# Substitutions in a nanobody designed against a BrnT family toxin

The target is a bacterial BrnT family toxin: MIYEWDKAKRLKNIAKHELDFVDADLVFESLEKVTVEVTRAIDKEIRYADFAKVKGKILKFVYTMRKKRIRCISFRIASQNERKCYEKAKNS

The starting nanobody, numbered sequentially along its chain: QLQLVESGGGLVQAGGSLRLSCTASGSIFGAGWFRQGPGKEREFVAVITGSGGSTYYVDSVKGRFTISRDNAKNTLYLQMNSLKSEDTAVYYCAARTLGDIRAAYWGKGTRVTVSS

The two are predicted to dock like this:
């Protein structure tokens, strides 16, 4: 499995956002995604956020890369501001 | 840099079938097909994830087109059945690799013409 996650964090993400890490491949592998670095000063690893339209909604997937493995951090519907940024980036 | 080469395009009568292939010069992860009809913008057709588990199609091709892949051959396929004149387009394959999470790679395209 190339995608990996902590089981407790996966369940928390489902409870909080109604999205499951098992579906994050639809965003990560999207050919029309926008990727930004979202690493915070406290983070020990580089973090990325991918934005992609899936079934009419802009979704946000936050992860880190460990060689060829994708460590899932969070997966949710993009905020209104994030959606506007995605649409602007796609139209540039 | 990853290179993608499409093949299998051609002239076909409405109601007919055609199978497109896309061979990559190396390993691919997420991959898909797009098309551009005469005078139109390029549009999404189908995508398949790297594990070969998840597929997604534009509504106009659901039930008629099937995307698949052979990871051992680094090859992506699009089986197109029940073709209609509106399917006439240049078809492009596109793919991502795990080595460059920001970039998508595109082929030069293969022309499909559906005659009435």

All structures and binding outcomes described here are computational predictions, and none has been measured.

## Round 1: R96E

The substitution R96E, in the binder's CDR3 loop, is predicted to be strongly deleterious. The original arginine hydrogen-bonds to the backbone of target S30 and L31 and packs against both, as well as K33. Glutamate might seem a better neighbour for that lysine, but it cannot donate these hydrogen bonds, which may explain why the variant has no reliable pose. The starting design remains the current lead.

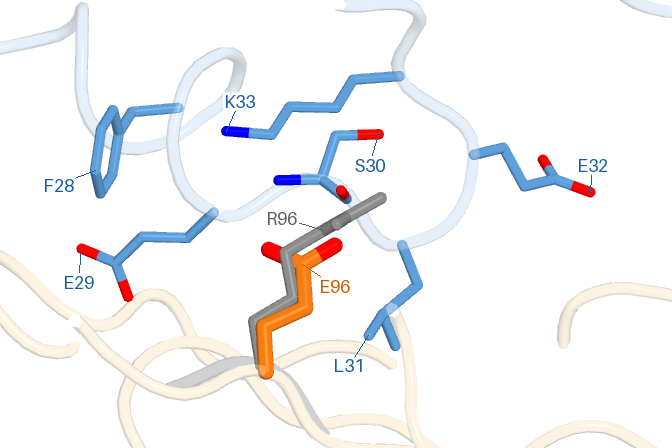
R96E laid onto the earlier design's pose near target S30, L31 and K33, with the old side chain gray, the new one orange and target residues blue. Each close-up shows one of several predicted models, with close polar atoms joined by dashes; the text follows the consensus of the predictions, so the two can differ.

## Round 2: F29D and G30H

Changing F29D and G30H together in CDR1 gives a variant that ranks far worse. Binder F29 normally rests against target I2, Y3, F28 and E29, while the backbone of binder G30 hydrogen-bonds to E29. Aspartate brings charge to a largely hydrophobic patch, and histidine adds bulk beside a backbone contact. Either could account for the lack of a dependable complex.

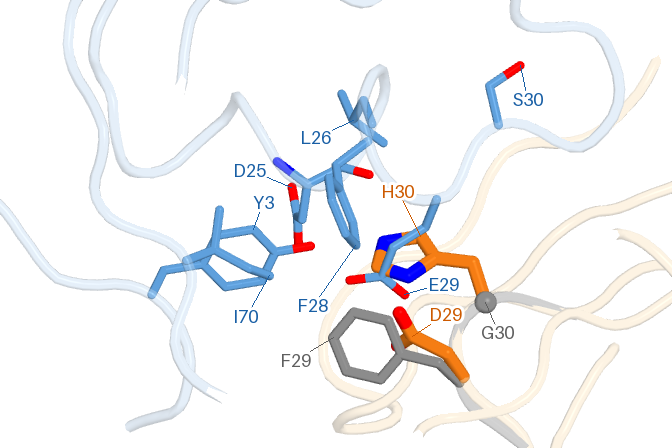
F29D and G30H laid onto the earlier design's pose, with target Y3, F28 and E29.

## Round 3: F29E

On its own, F29E is expected to reduce affinity sharply. The variant cannot be placed reliably, so its new contacts are unknown. An acid here probably pays twice, giving up the ring's hydrophobic packing and bringing a negative charge close to target E29.

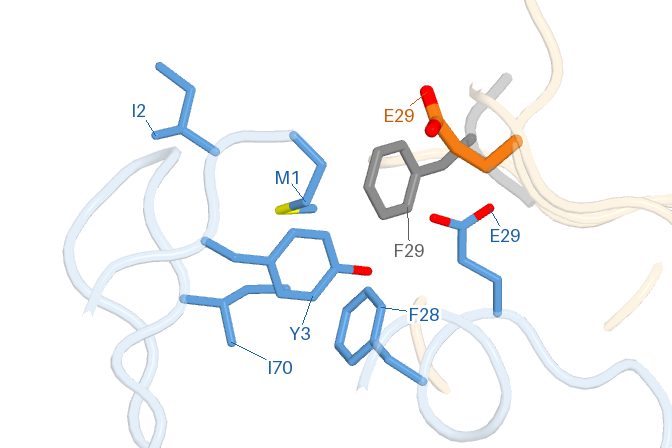
F29E beside target I2, Y3, F28 and E29.

## Round 4: F29N

F29N is predicted to weaken binding, though less severely than glutamate. Asparagine is uncharged, yet the pose is again uncertain. This suggests that repulsion is only part of the problem, and that a small polar group is a poor replacement for a ring lying against target I2, Y3 and F28.

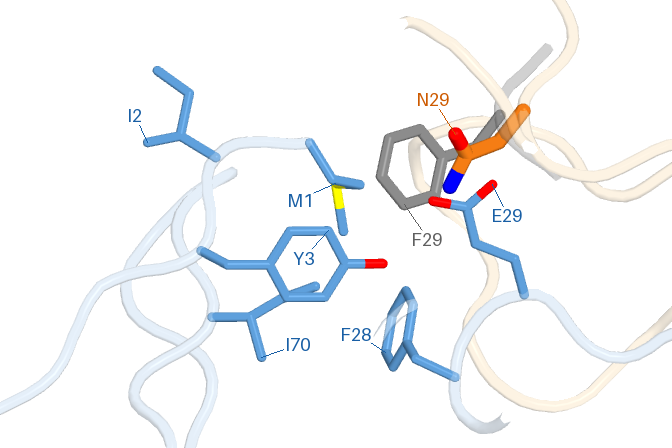
F29N with target I2, Y3, F28 and E29.

## Round 5: T49V

Predicted affinity is lower with T49V, in CDR2. Binder T49 hydrogen-bonds to target D25 and packs against D25 and E29. Valine has nearly the same shape but carries a methyl in place of the hydroxyl. No trustworthy pose emerges, and the likely lesson is that this acidic spot needs a hydrogen-bond donor.

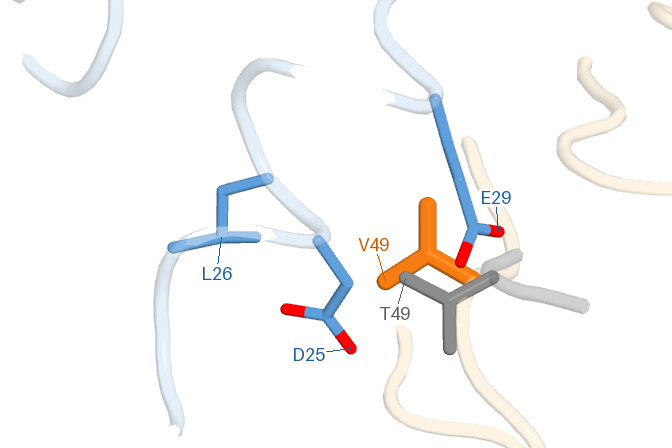
T49V next to target D25, L26 and E29.

## Round 6: R96K

The conservative substitution R96K ranks worse than the current lead. Its placement is unresolved, but positive charge alone appears insufficient. Arginine's broad, flat guanidinium group offers several donors to the backbone of target S30 and L31, an arrangement that lysine's single amino group may be unable to copy.

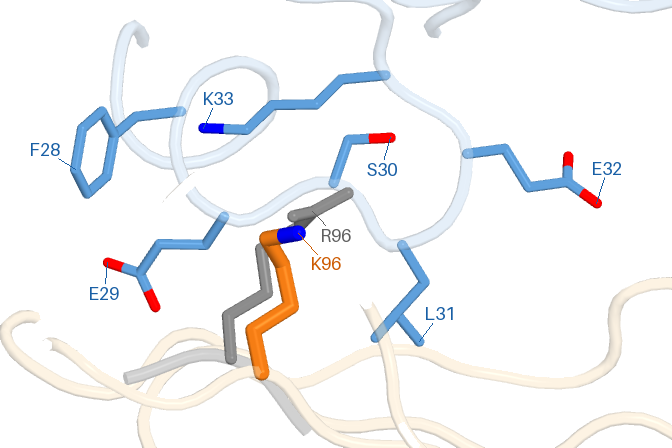
R96K alongside target S30, L31 and K33.

## Round 7: G32K and R96Y

Together, G32K and R96Y are predicted to be highly deleterious. Binder G32 only grazes target L31, and a lysine may not fit where there was no side chain. Tyrosine meanwhile replaces the arginine that bonds to the target's backbone. With two changes and no credible pose, the blame cannot be divided.

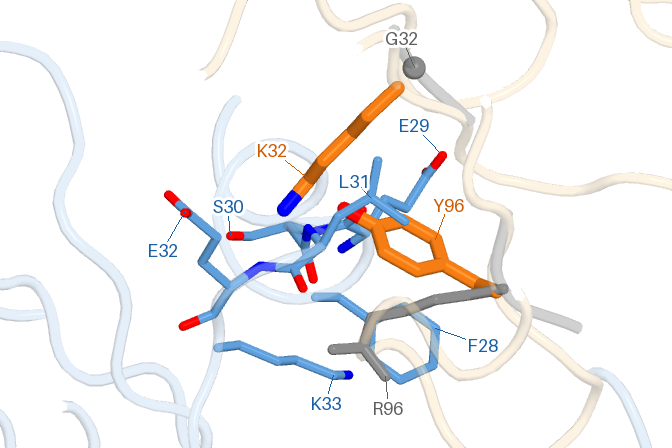
R96Y and G32K laid onto the earlier design's pose, near target S30, L31 and K33.

## Round 8: A104V

A104V, near the end of CDR3, is predicted to be beneficial, and the variant becomes the current lead. Both alanine and valine make only marginal contact with target L31. Elsewhere, binder V47 gains packing against L31 and binder A94 loses it, while binder R96 gives up its packing on target S30 and its bond to the L31 backbone. The larger side chain may shift how the binder sits, but these contacts do not clearly explain the gain.

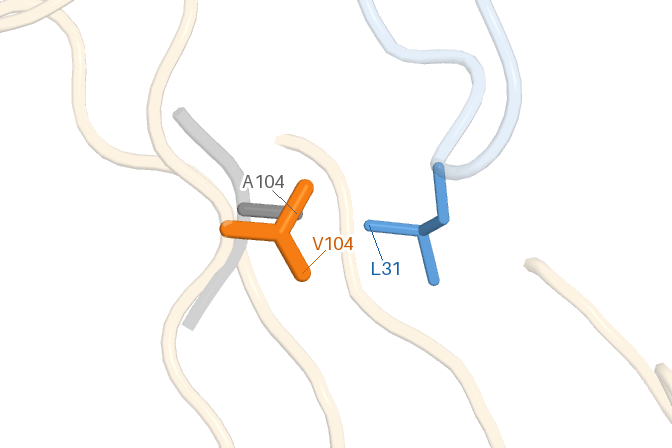
A104V and target L31.

## Round 9: F29W

F29W is expected to reduce affinity greatly. In the current lead, binder F29 fits against target I2, Y3, F28, E29 and I70, whereas the tryptophan variant finds no convincing position. Since tryptophan is also aromatic and largely hydrophobic, the likeliest inference is that this site limits size or shape.

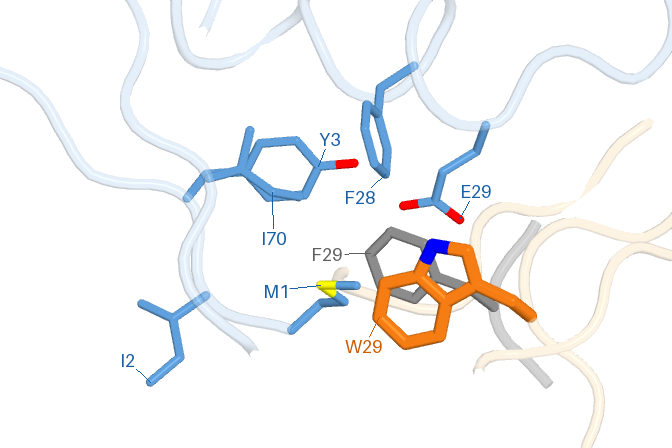
F29W among target I2, Y3, F28, E29 and I70.

## Round 10: F29W and A31L

Pairing F29W with A31L also ranks far worse. Binder A31 lies at the fringe of target L31, so a leucine could in principle add hydrophobic contact, but there is no reliable complex to show it. Because F29W fares badly alone, this round says little about A31L beyond its failure to rescue the tryptophan.

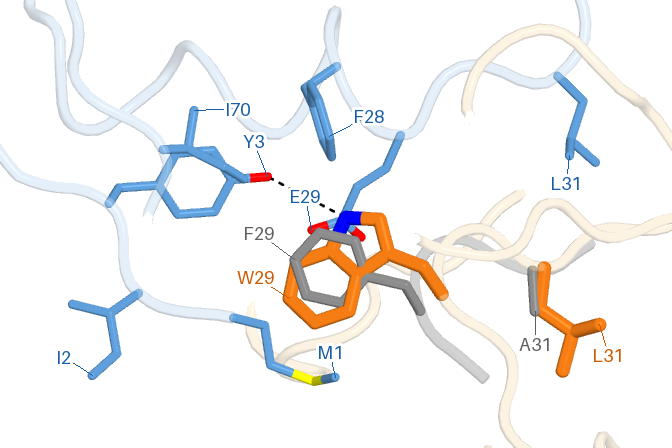
F29W and A31L with target Y3, F28, E29 and L31.

## Round 11: V47L and R102Y

V47L with R102Y is predicted to strengthen binding substantially, and both join A104V in the current lead. At binder position 47, just before CDR2, valine contacts target L31, and the longer leucine reaches E29 as well. In CDR3, tyrosine lies against target T35 as arginine did. Binder V104 now packs against L31, although binder I101 loses its backbone hydrogen bond to target K33. Better burial of L31 is a plausible cause, but neither substitution is tested alone.

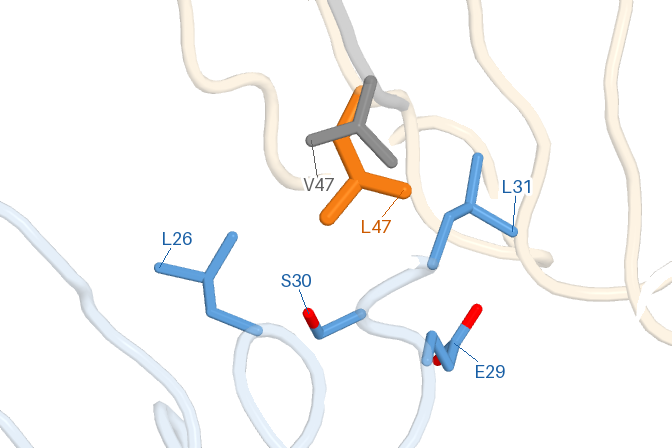
V47L near target L26, E29, S30 and L31.

## Round 12: G50E and R96Y

With G50E and R96Y, predicted affinity is lower. Binder position 50 keeps its backbone hydrogen bond to target E29, and binder Y96 still bonds to the backbone of target S30, though it no longer reaches K33. Binder F29 shifts from target I2 and Y3 toward M1, and binder L98 also loses I2. The cost could come from this altered packing or from adding an acid near E29.

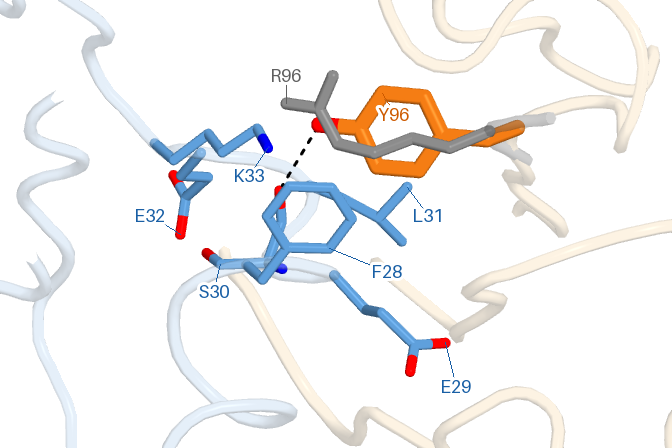
R96Y beside target E29, S30, L31 and K33.

## Round 13: F29L

F29L is predicted to be neutral and is not carried forward. Leucine retains contact with target I2 and E29 but not Y3, F28 or I70. Hydrogen bonds from binder S54 to target D25 and from binder Y56 to the backbone of target K55 also disappear. These losses do not explain an unchanged ranking, but the result suggests that a medium-sized hydrophobic side chain suffices here without being aromatic.

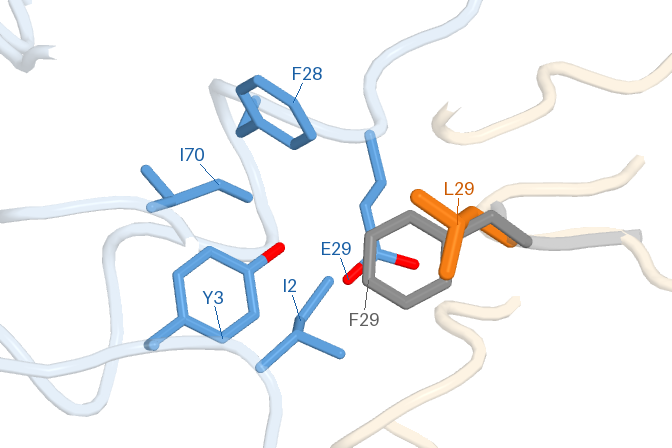
F29L with target I2, Y3, F28, E29 and I70.

## Round 14: Y56F and R96S

The combination of Y56F and R96S is predicted to weaken binding markedly. Binder position 56, just after CDR2, loses its hydrogen bond to the backbone of target K55, though phenylalanine packs against V54 and K55. Serine at binder position 96 scarcely reaches target L31 and gives up arginine's contacts with E29, S30 and K33. Binder F29 and G30 lose contacts too. Earlier substitutions make the missing arginine a reasonable suspect, but Y56F may contribute.

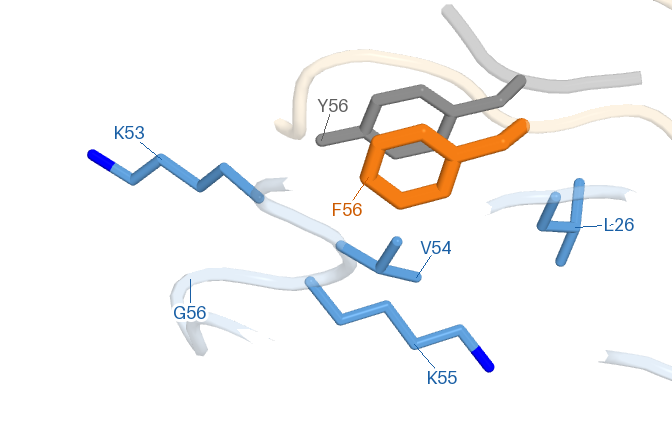
Y56F near target K53, V54 and K55.

## Round 15: Y56D

Y56D is expected to enhance affinity and enters the current lead. Aspartate preserves the hydrogen bond to the backbone of target K55 and packs against V54 as well as K55. Binder L47 trades target E29 for L26, and binder F29 trades target I2 and Y3 for M1. A negative charge may suit the neighbourhood of target K53 and K55, although no salt bridge is modelled.

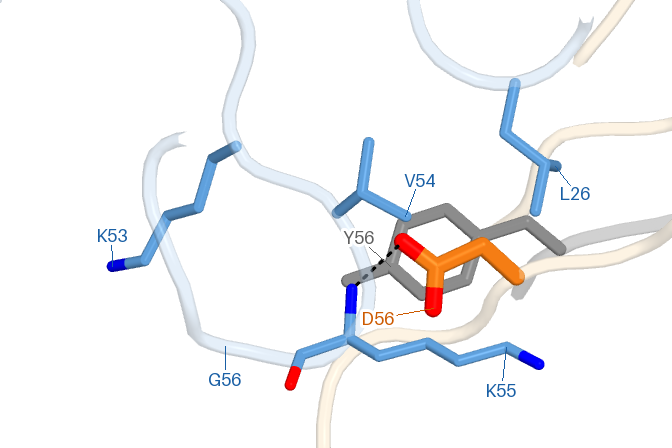
Y56D with target L26, K53, V54 and K55.

## Round 16: F29L

Tried in this new background, F29L ranks about the same as the current lead, which keeps its phenylalanine. Leucine holds on to target M1 and E29 but loses F28, and binder L47 loses target L26. A second neutral result supports the idea that hydrophobicity and moderate size matter more than the ring itself.

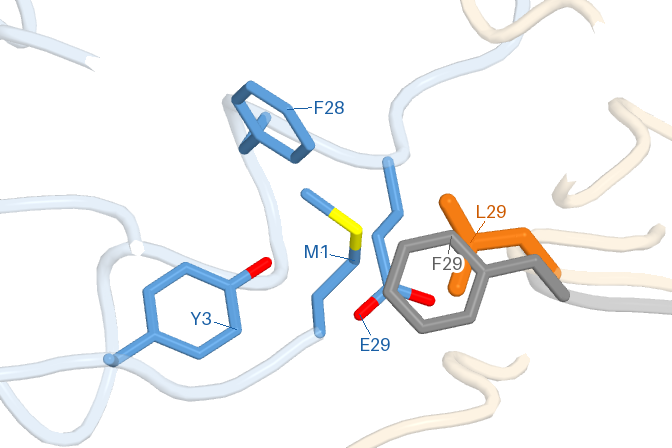
F29L beside target M1, Y3, F28 and E29.

## Round 17: G30P and D56Y

Predicted affinity is much lower when G30P accompanies the reversion D56Y. The variant has no well-defined pose. Binder G30 hydrogen-bonds through its backbone to target E29, and proline both lacks an amide hydrogen and restricts the loop's shape. That probably adds to the cost of undoing the favorable aspartate, though the proline is not tested separately.

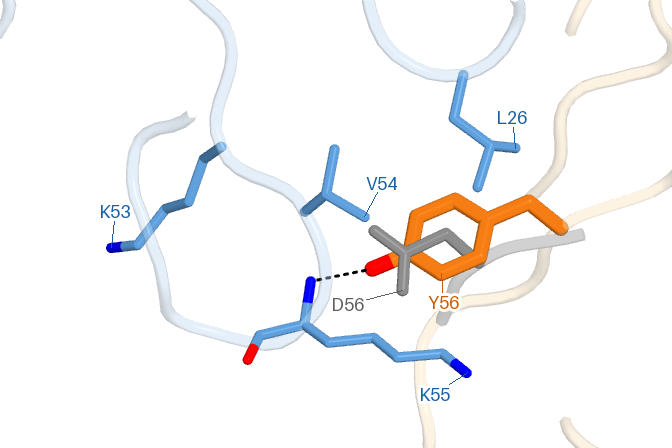
D56Y near target L26, K53, V54 and K55.

## Round 18: A94F

A94F, at the base of CDR3, is predicted to be strongly deleterious and is dropped. Binder A94 only brushes target L31, but slight contact need not mean spare room. The variant cannot be positioned with confidence, perhaps because the ring crowds L31 or the binder's own neighbouring side chains.

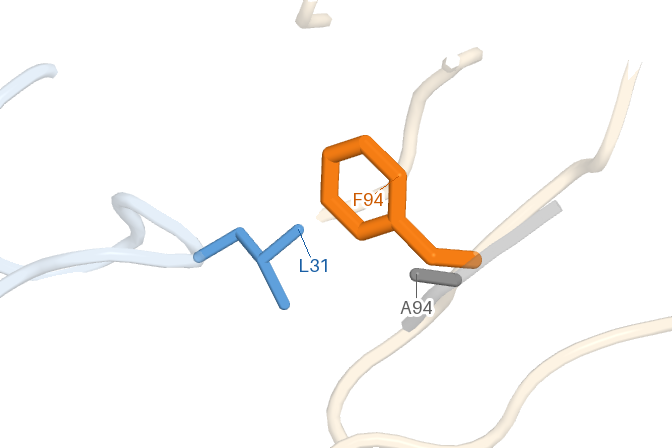
A94F and target L31.

## The final design

The best design overall comes from round 15 and carries V47L, Y56D, R102Y and A104V. It ranks far better than the start, and its interface is predicted with confidence.

Its sequence is: QLQLVESGGGLVQAGGSLRLSCTASGSIFGAGWFRQGPGKEREFVALITGSGGSTDYVDSVKGRFTISRDNAKNTLYLQMNSLKSEDTAVYYCAARTLGDIYAVYWGKGTRVTVSS

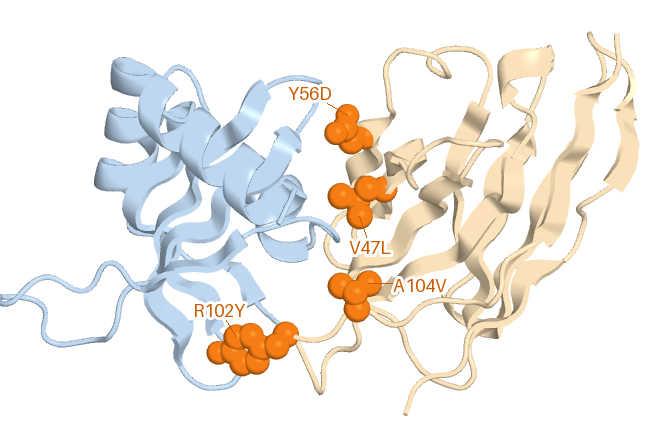
The whole final complex, with the target pale blue, the binder pale orange and the side chains that differ from the start as orange spheres.

## What this target wants from a binder

The predictions favor hydrogen-bond donors facing the target's acidic helix. Binder T49, S51 and S54 bond to target D25, while binder S51 and the backbones of G30 and G50 bond to target E29. Nearby, binder position 29 does best with phenylalanine or leucine against the target's N-terminus and E29.

Around target L31, the favored design places hydrophobic side chains at binder F34, L47 and V104, keeps A94 small, and uses R96 to reach the backbone of target S30. Binder L98 and I101 add packing on target M1 and M65, respectively. Aspartate is preferred to tyrosine at binder position 56, beside target K55. Binder L47 and Y102 are supported only as a pair.

On the binder, the predictions disfavor acidic, polar or oversized residues at 29, removing the hydroxyl at 49, a bulky ring at 94, and replacing arginine at 96, even with lysine. Substitutions at G30, G32 and G50 also deserve caution, although each ranks worse only in combination with another change and none is tested alone.